# Substitutions in a minibinder against a DUF1878 family protein

The target is a DUF1878 family protein from Bacillaceae.

Target sequence: MKDYHEAETASFHLHLLSKIMDMDKYPFTKLIIERNLTKAEYIELMDRLSLLNQQFEVQTKEGLLDFSSLLLHFAGMLTEKLEPNQTIYALKEEGVYPSLMETFITILKQTKE

Starting binder sequence: GPATFYIDTTPAEARRRRSGKYPDSFFDKILFGAVPDGDRVNIVAAVEEALVDVDEEELLDLADDLVEYQVELHGIPDETPLRIVIVLLPN

The two are predicted to dock like this:
């Protein structure tokens, strides 16, 4: 672990950067920062998303039309630091697995109707 | 924005508290399921706010009845750690 002064300076510089960045252009990255996800939590999330997307691709090729179970899997595996709906929209806007995220958004809209 | 309600419990604990307010036919109206996650099982539901009173006691009653419904369906052992995730969908 680096000493406290290096961590304190890095934190201060990140705060300054957040003041000059348009974080609305990067809504998923913004969530990671605002919800204080660690590097390990981020890597775990991205690894699990990759596996869900692989399942999505296989099931699509097999002709499945209802992906509600994948959405429930995503919501259940997601760290409680992140809210499922907000995270899905943020991932879509930032272009992370956009076909999977659009599918999730469609299900969420249908459930509300 | 949408709200999410979290409870950590077990099937045994949920059965003890079970309200019986939510019949099986209620669960035909919502999206829900059980998802294994290591030694824990995540029980997830997406529920329109219009279908429930959004307060902590009511959501706990829903969670406990949902657990009993899922335990019965899947044979989940009584002491399995459960994480209940209720995603509330606004109108």
């Amino acid at each position: 672990m680096k000493d406290y002064h290096e961590a304190e300076t890095a934190s201060f510089h990140l705060h300054l950067l957040s003041k000059i960045m348009d974080m609305d252009k990067y809504p998923f990255t913004k969530l990671i920062i605002e919800r204080n996800l660690t590097k390990a939590e981020y890597i775990e999330l991205m690894d699990r998303l990759s596996l869900l997307n692989q399942q999505f691709e296989v099931q699509t090729k097999e002709g499945l039309l209802d992906f509600s179970s994948l959405l429930l899997h995503f919501a259940g595996m997601l760290t409680e630091k992140l809210e499922p709906n907000q995270t899905i929209y943020a991932l879509k806007e930032e272009g992370v697995y956009p076909s999977l995220m659009e599918t999730f958004i469609t299900i969420l809209k249908q459930t509300k109707e | 924005g949408p709200a999410t309600f979290y409870i950590d419990t077990t099937p045994a604990e949920a059965r003890r508290r079970r309200s019986g307010k939510y019949p099986d036919s209620f669960f035909d109206k919502i999206l829900f399921g059980a998802v294994p996650d290591g030694d824990r099982v995540n029980i997830v539901a997406a529920v329109e706010e219009a279908l429930v009173d959004v307060d902590e006691e009511e959501l706990l009653d829903l969670a406990d009845d949902l657990v009993e419904y899922q335990v019965e369906l899947h044979g989940i052992p009584d002491e399995t750690p459960l994480r209940i995730v209720i995603v509330l969908l606004p109108n």

All structures and outcomes here are computed predictions, judged at the binding interface rather than measured.

## Round 1: Phe32Leu/Leu89Met

Q: How does the starting binder respond to two hydrophobic exchanges, Phe32Leu/Leu89Met?

A: The calculation has no real preference, so the starting design remains the template, the best design so far. Binder position 32, on strand 2, only grazes target Leu72 with either side chain. On strand 4, the binder's Leu89 rests against target Thr111 and Lys112, while methionine meets Leu108 and Lys112. Binder Thr4 also loses a hydrogen bond to target Glu83.

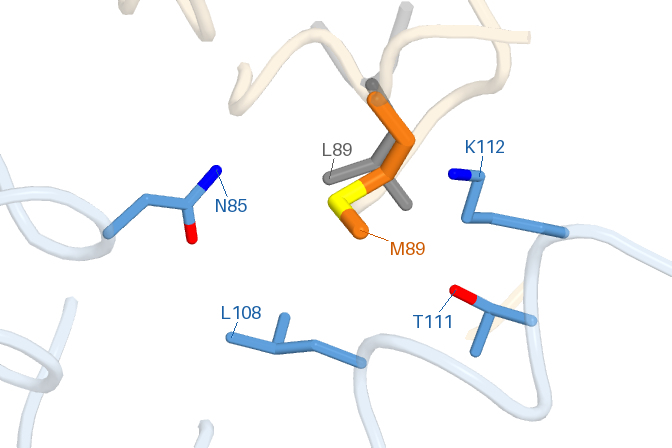
Leu89Met, with the old side chain in gray, the new one in orange and target Asn85, Leu108, Thr111 and Lys112 in blue. Each close-up shows one of several predicted models, with close polar atoms joined by dashes; a bond that most other predictions lack is treated as absent in the text.

## Round 2: Pro2Ser/Tyr6Gln

Q: What does Pro2Ser/Tyr6Gln do near the binder's N-terminus?

A: The pair is disfavored. Binder Pro2 lies in a loop without lasting target contact, while Tyr6 on strand 1 leans against target Glu80. The variant cannot be placed reliably on the target. Losing the aromatic ring may be responsible, but the two substitutions are not tested separately.

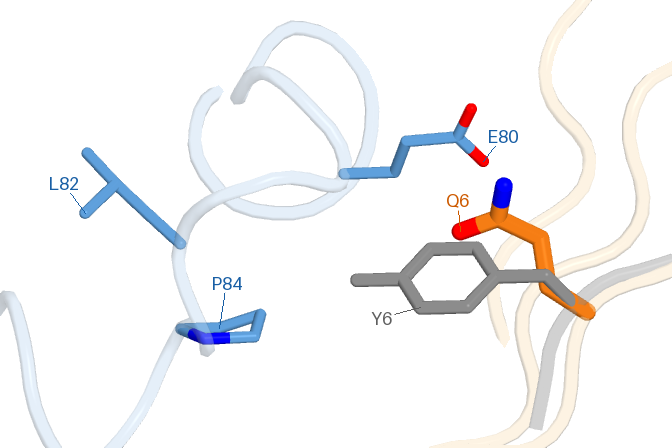
Tyr6Gln, overlaid on the earlier design's pose, with target Glu80, Leu82 and Pro84.

## Round 3: Glu48Pro

Q: How does Glu48Pro fare on the binder's strand 3?

A: The calculation strongly favors it, and it enters the template. Glutamate lies against target Thr111 and Lys112, whereas proline touches only Thr111, so the contacts do not explain the gain. Proline restricts the backbone and might steady this part of the binder.

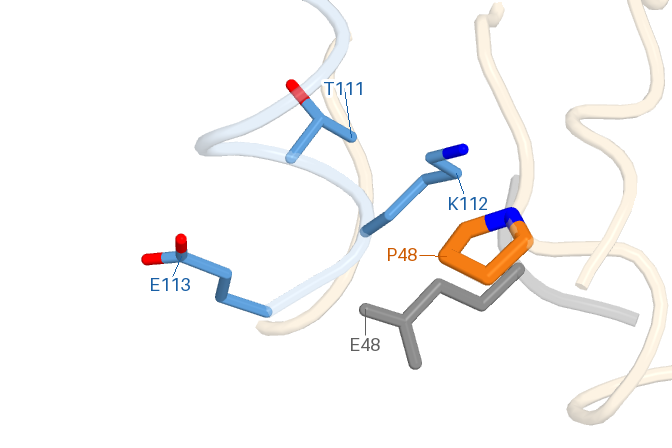
Glu48Pro beside target Thr111, Lys112 and Glu113.

## Round 4: Phe32Trp/Val85Leu

Q: What happens when Phe32Trp/Val85Leu enlarges two binder side chains?

A: This variant is heavily disfavored. In the template, Phe32 just brushes target Leu72, and Val85 on strand 4 just brushes target Ala75 and Gly76. With both enlarged, no dependable binding arrangement is predicted. Light contact need not mean spare room, though either substitution could be at fault.

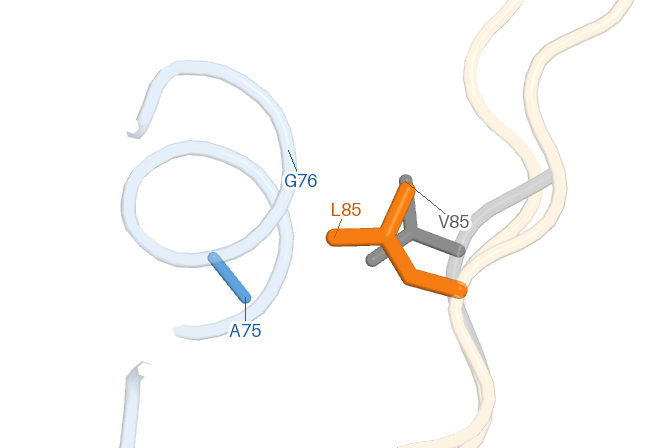
Val85Leu with target Ala75 and Gly76.

## Round 5: Arg83Lys

Q: Does it matter if Arg83Lys exchanges one positive side chain for another on the binder's strand 4?

A: The result is about even, and the template keeps arginine. Arginine forms a hydrogen bond to the backbone of target Leu78 and a salt bridge with target Glu80. The shorter lysine bonds to the backbone of target Gly76 instead, apparently a fair trade.

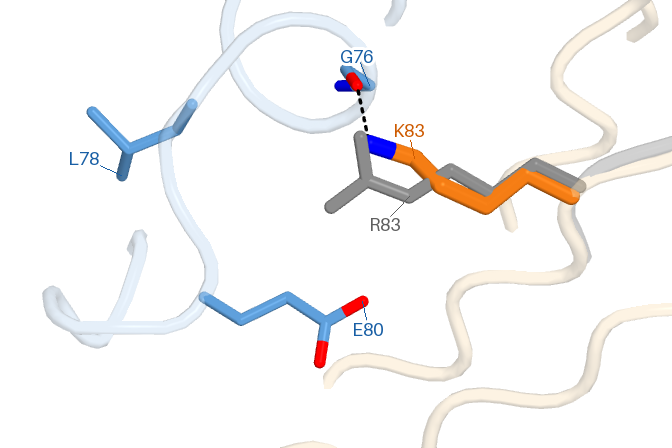
Arg83Lys near target Gly76, Leu78 and Glu80.

## Round 6: Asp37His

Q: What is the effect of Asp37His on the binder's strand 2?

A: It is strongly disfavored by the calculation. Aspartate forms a salt bridge with target Arg48, and with histidine the binder's placement becomes uncertain. Histidine cannot supply a negative charge, which suggests that this charge pair helps position the binder.

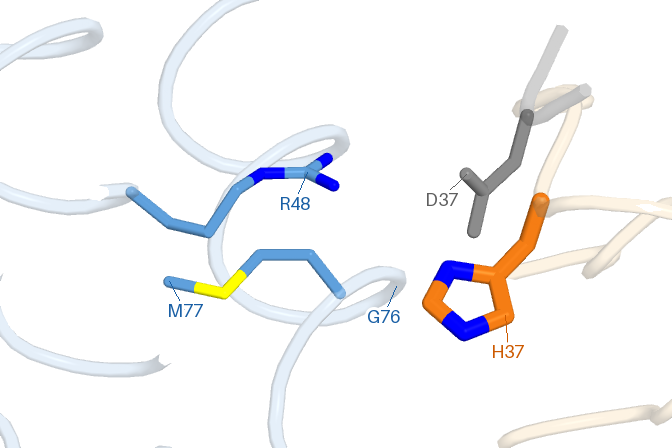
Asp37His with target Arg48, Gly76 and Met77.

## Round 7: Arg83Lys/Ile84Val

Q: What comes of changing two neighbors on the binder's strand 4 with Arg83Lys/Ile84Val?

A: The pair is favored, and both substitutions join the template. Lysine again trades arginine's links to target Leu78 and Glu80 for a hydrogen bond to the backbone of target Gly76. Binder position 84 has no persistent target contact before or after. Since Arg83Lys alone is neutral, Ile84Val appears to make the difference, at least alongside lysine, for reasons the contacts do not reveal.

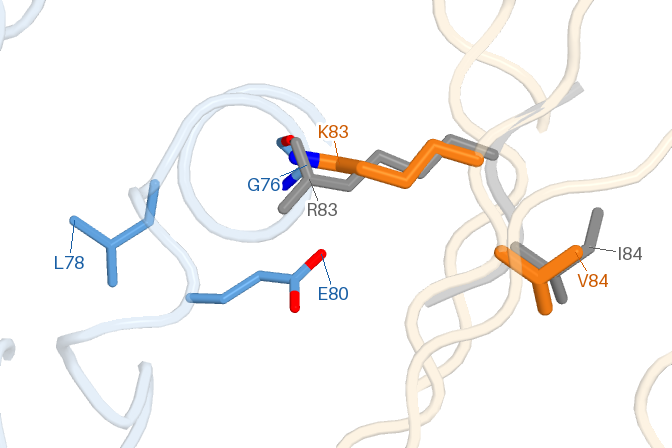
Arg83Lys/Ile84Val with target Gly76, Leu78 and Glu80.

## Round 8: Leu89Glu

Q: How does a negative charge fare at binder position 89, with Leu89Glu?

A: The calculation disfavors it. In the current template, leucine nestles against target Leu108, Thr111 and Lys112. Glutamate gives these up for a hydrogen bond to target Asn85. Elsewhere, binder Lys83 gains a hydrogen bond to the backbone of target Leu78, and binder Ala3 stops packing against target Glu83. The new polar links seem not to repay the lost packing.

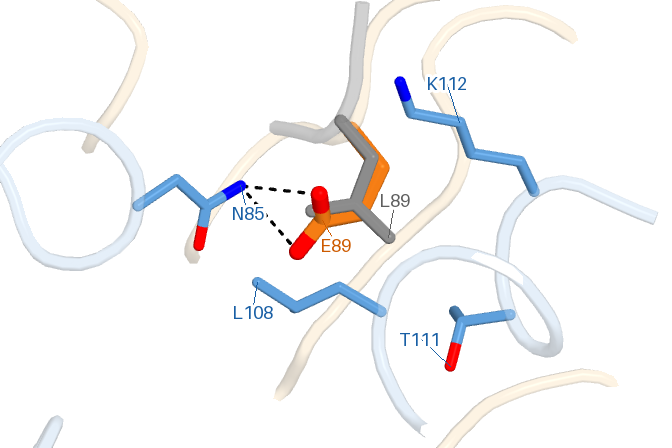
Leu89Glu among target Asn85, Leu108, Thr111 and Lys112.

## Round 9: Val87Glu

Q: What about Val87Glu, two residues away on the same binder strand?

A: It is disfavored by a wide margin. Valine sits against target Pro84, a match of nonpolar surfaces, while the glutamate variant has no trustworthy predicted position. A plausible reason is the cost of drawing a charged group out of water to face a proline ring.

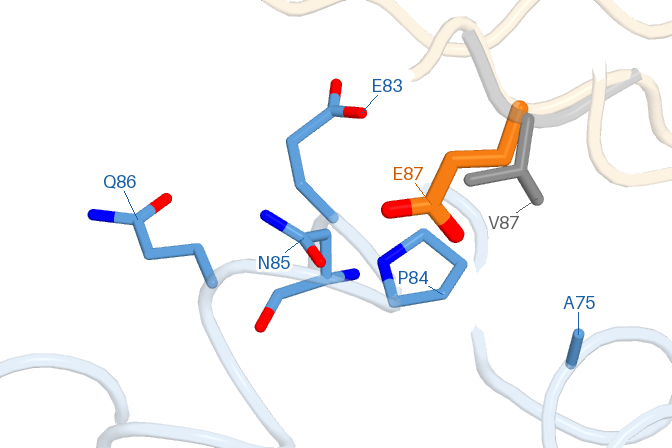
Val87Glu, overlaid on the earlier design's pose, with target Ala75, Glu83, Pro84, Asn85 and Gln86.

## Round 10: Gly33Leu

Q: What follows when Gly33Leu adds a side chain to the binder's strand 2?

A: The calculation strongly disfavors the addition. Glycine only skims target Leu72, and with leucine the complex is no longer predicted with confidence. There may be too little space here, or the strand may need glycine's backbone freedom.

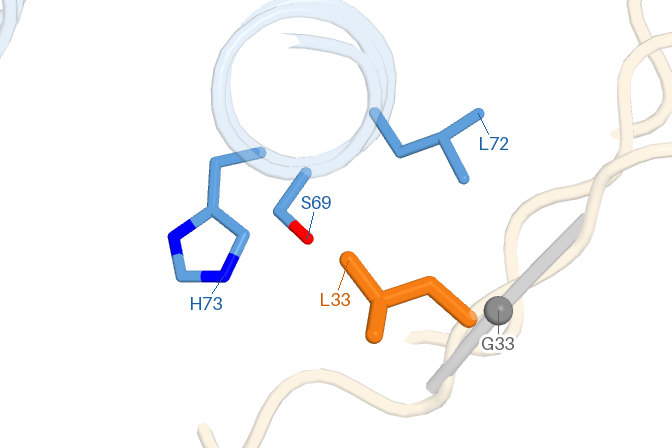
Gly33Leu beside target Ser69, Leu72 and His73.

## Round 11: Leu89His

Q: How does Leu89His, which puts a polar ring on the binder's strand 4, compare with the template?

A: It is disfavored. Histidine retains leucine's packing with target Leu108 and Thr111 and adds hydrogen bonds to Thr111 and the Leu108 backbone, but loses target Lys112. The backbone of binder Leu88 gains a hydrogen bond to target Asn85, while binder Asp8 comes close to the like-charged target Glu80. That repulsion and the loss of a nonpolar side chain may outweigh the added bonds.

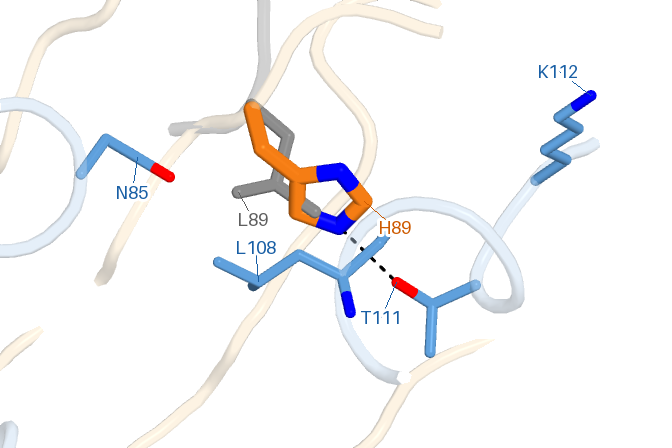
Leu89His with target Asn85, Leu108, Thr111 and Lys112.

## Round 12: Leu31Val/Asn42His

Q: What does Leu31Val/Asn42His do across the binder's strands 2 and 3?

A: The combination is sharply disfavored. Leucine spans target Ser68 and Leu72, but the shorter valine reaches only Leu72. Histidine keeps asparagine's hydrogen bond to the backbone of target Gly76 without the accompanying packing.

Farther off, binder Lys83 swaps target Gly76 for a salt bridge with Glu80, binder Ala3 loses its packing with target Glu83, and binder Asp37 loses its salt bridge with target Arg48. Round 6 suggests that this last loss matters, though neither substitution can be singled out.

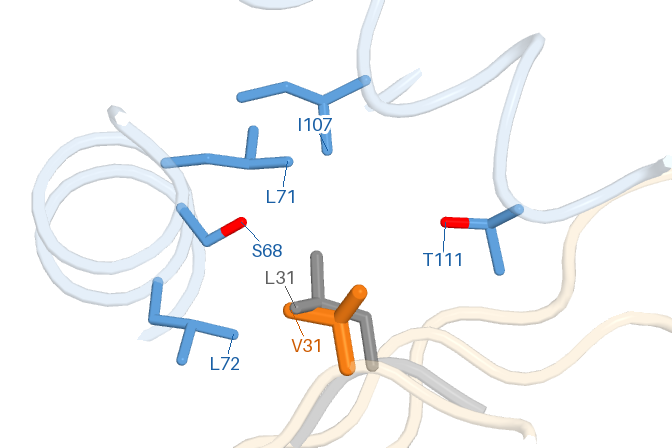
Leu31Val with target Ser68, Leu71, Leu72, Ile107 and Thr111.

## Round 13: Tyr6Phe/Leu31Ile

Q: Tyr6Phe/Leu31Ile removes a hydroxyl and moves a side-chain branch in the binder. What is the result?

A: The calculation disfavors the pair. Phenylalanine lies against target Glu80 as tyrosine does. Isoleucine keeps target Leu72 but exchanges Ser68 for Thr111. Both replacements for binder Leu31 branch close to the backbone and lose target Ser68, hinting that leucine's shape matters, although each comes with a second substitution.

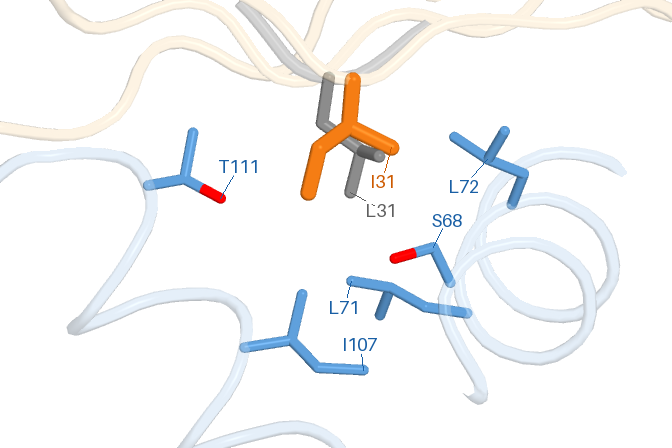
Leu31Ile with target Ser68, Leu71, Leu72, Ile107 and Thr111.

## Round 14: Leu89Asp

Q: How does the binder respond to Leu89Asp, an acid roughly shaped like leucine?

A: The substitution is strongly disfavored. Of leucine's target partners Leu108, Thr111 and Lys112, aspartate keeps only Lys112. Binder Ala3, Thr4 and Pro48 also lose their packing with target Glu83, Pro84 and Thr111, respectively. Together with the methionine, glutamate and histidine variants, this implies that binder position 89 needs a nonpolar side chain, despite the nearby target lysine.

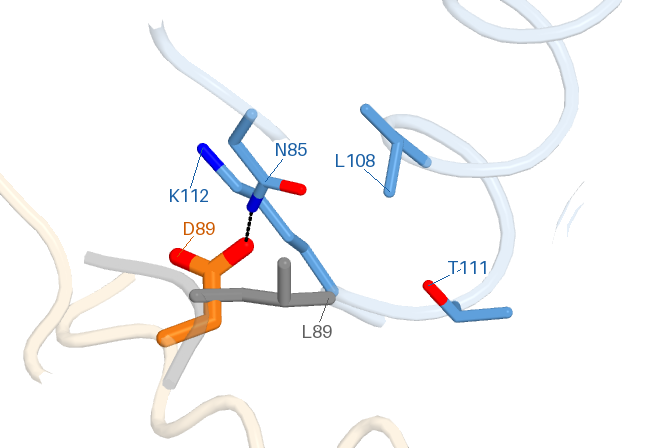
Leu89Asp near target Asn85, Leu108, Thr111 and Lys112.

## Round 15: Ala46Phe

Q: What happens when Ala46Phe places an aromatic ring on the binder's strand 3?

A: It is strongly favored by the calculation and becomes part of the template. Alanine hardly reaches target Leu108 and Thr111. Phenylalanine settles against target Leu71, Leu72, Ala75 and Leu108, while binder Ala3 loses its packing with target Glu83. The ring probably fills a hydrophobic hollow between target helices, burying surface that a methyl group cannot cover.

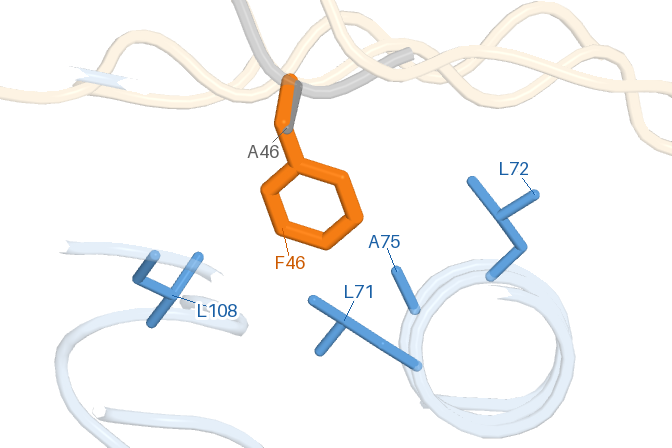
Ala46Phe with target Leu71, Leu72, Ala75 and Leu108.

## Round 16: Thr4Arg

Q: What does Thr4Arg do where the binder's strand 1 meets an acidic target loop?

A: It is neither favored nor disfavored, and threonine stays. Threonine hydrogen-bonds to target Glu83 through both backbone and side chain, and touches target Pro84. Arginine instead bonds to the backbone of target Glu80 and lies along Glu83. No salt bridge appears, which may be why the charge brings no advantage.

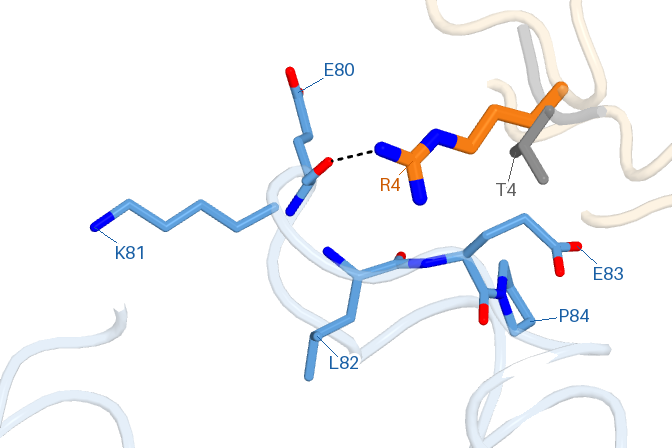
Thr4Arg beside target Glu80, Lys81, Leu82, Glu83 and Pro84.

## Round 17: Ala3Glu

Q: How does Ala3Glu fare in the adjoining binder loop?

A: The calculation is essentially indifferent, and the template is unchanged. Alanine scarcely meets target Glu83, whereas glutamate packs against it and brings like charges together. Binder Thr4 also loses its backbone hydrogen bond to that residue. The added packing may offset these costs.

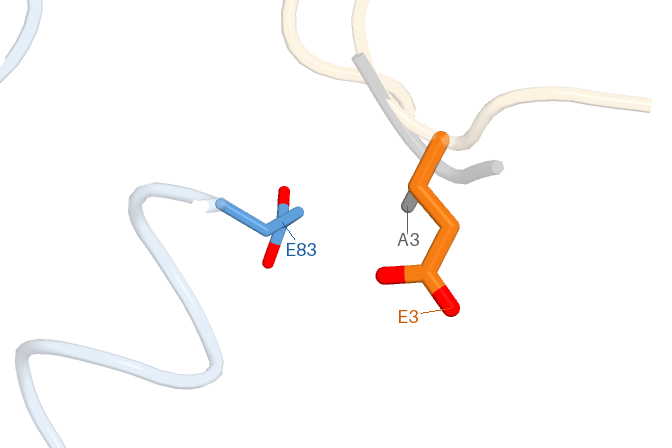
Ala3Glu next to target Glu83.

## Round 18: Thr4His

Q: What is the effect of a ring on the binder's strand 1, with Thr4His?

A: It comes out about level and is not carried forward. Histidine replaces threonine's hydrogen bonds to target Glu83 with one to the backbone of target Glu80, and rests against target Glu83 and Pro84. Binder Val44 gains packing with target Ala75, and binder Lys83 bonds to the backbone of target Leu78, but binder Leu31 loses target Leu72. These shifts appear to balance.

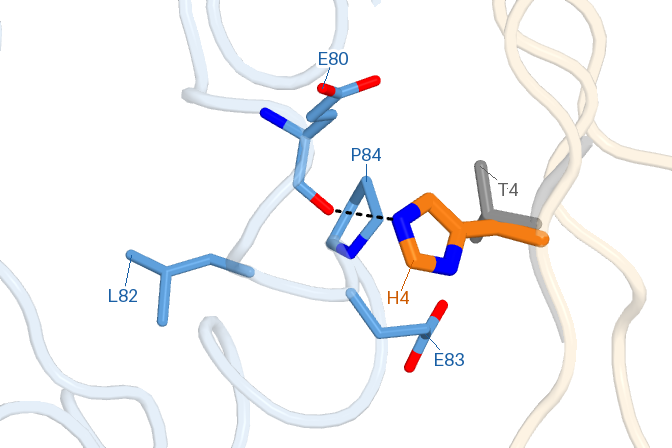
Thr4His with target Glu80, Leu82, Glu83 and Pro84.

## The design with Ala46Phe/Glu48Pro/Arg83Lys/Ile84Val

The best design overall is the template from round 15. The calculation strongly favors it over the start and predicts its interface with confidence.

Final binder sequence: GPATFYIDTTPAEARRRRSGKYPDSFFDKILFGAVPDGDRVNIVAFVPEALVDVDEEELLDLADDLVEYQVELHGIPDETPLKVVIVLLPN

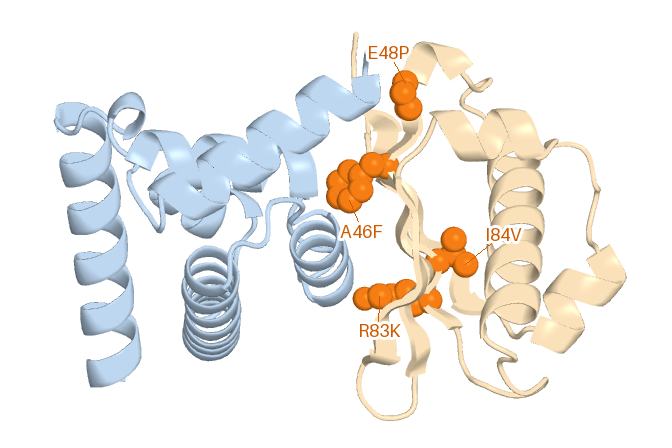
The whole final complex, with the target in pale blue, the binder in pale orange and side chains that differ from the start as orange spheres.

## What this target wants from a binder

The predictions favor nonpolar side chains against the target's helices. Binder Phe46 covers target Leu71, Leu72, Ala75 and Leu108, and binder Leu31, Val35 and Val44 also gather around Leu72. Binder Pro48 meets target Thr111, while binder Leu89 spans target Leu108, Thr111 and Lys112. Binder Val87 adds nonpolar contact with target Pro84.

Around this core, the favored design pairs the negative charge of binder Asp37 with target Arg48 and lays the ring of binder Tyr6 against target Glu80. Binder Asn42 and Lys83 hydrogen-bond to the backbone of target Gly76, binder Thr4 to target Glu83, and the backbone of binder Pro90 to target Lys112. Binder positions 3, 4 and 83 tolerate the polar alternatives tried, and Val84 is favored alongside Lys83 without steady target contact.

On the binder, the predictions argue against polar or acidic residues at 89, glutamate at 87, removing the charge at 37, adding bulk at 33, and enlarging 32 and 85 together. Paired substitutions also suggest caution at Tyr6 and Leu31. Extra size is favored where it reaches uncovered hydrophobic surface, as at position 46.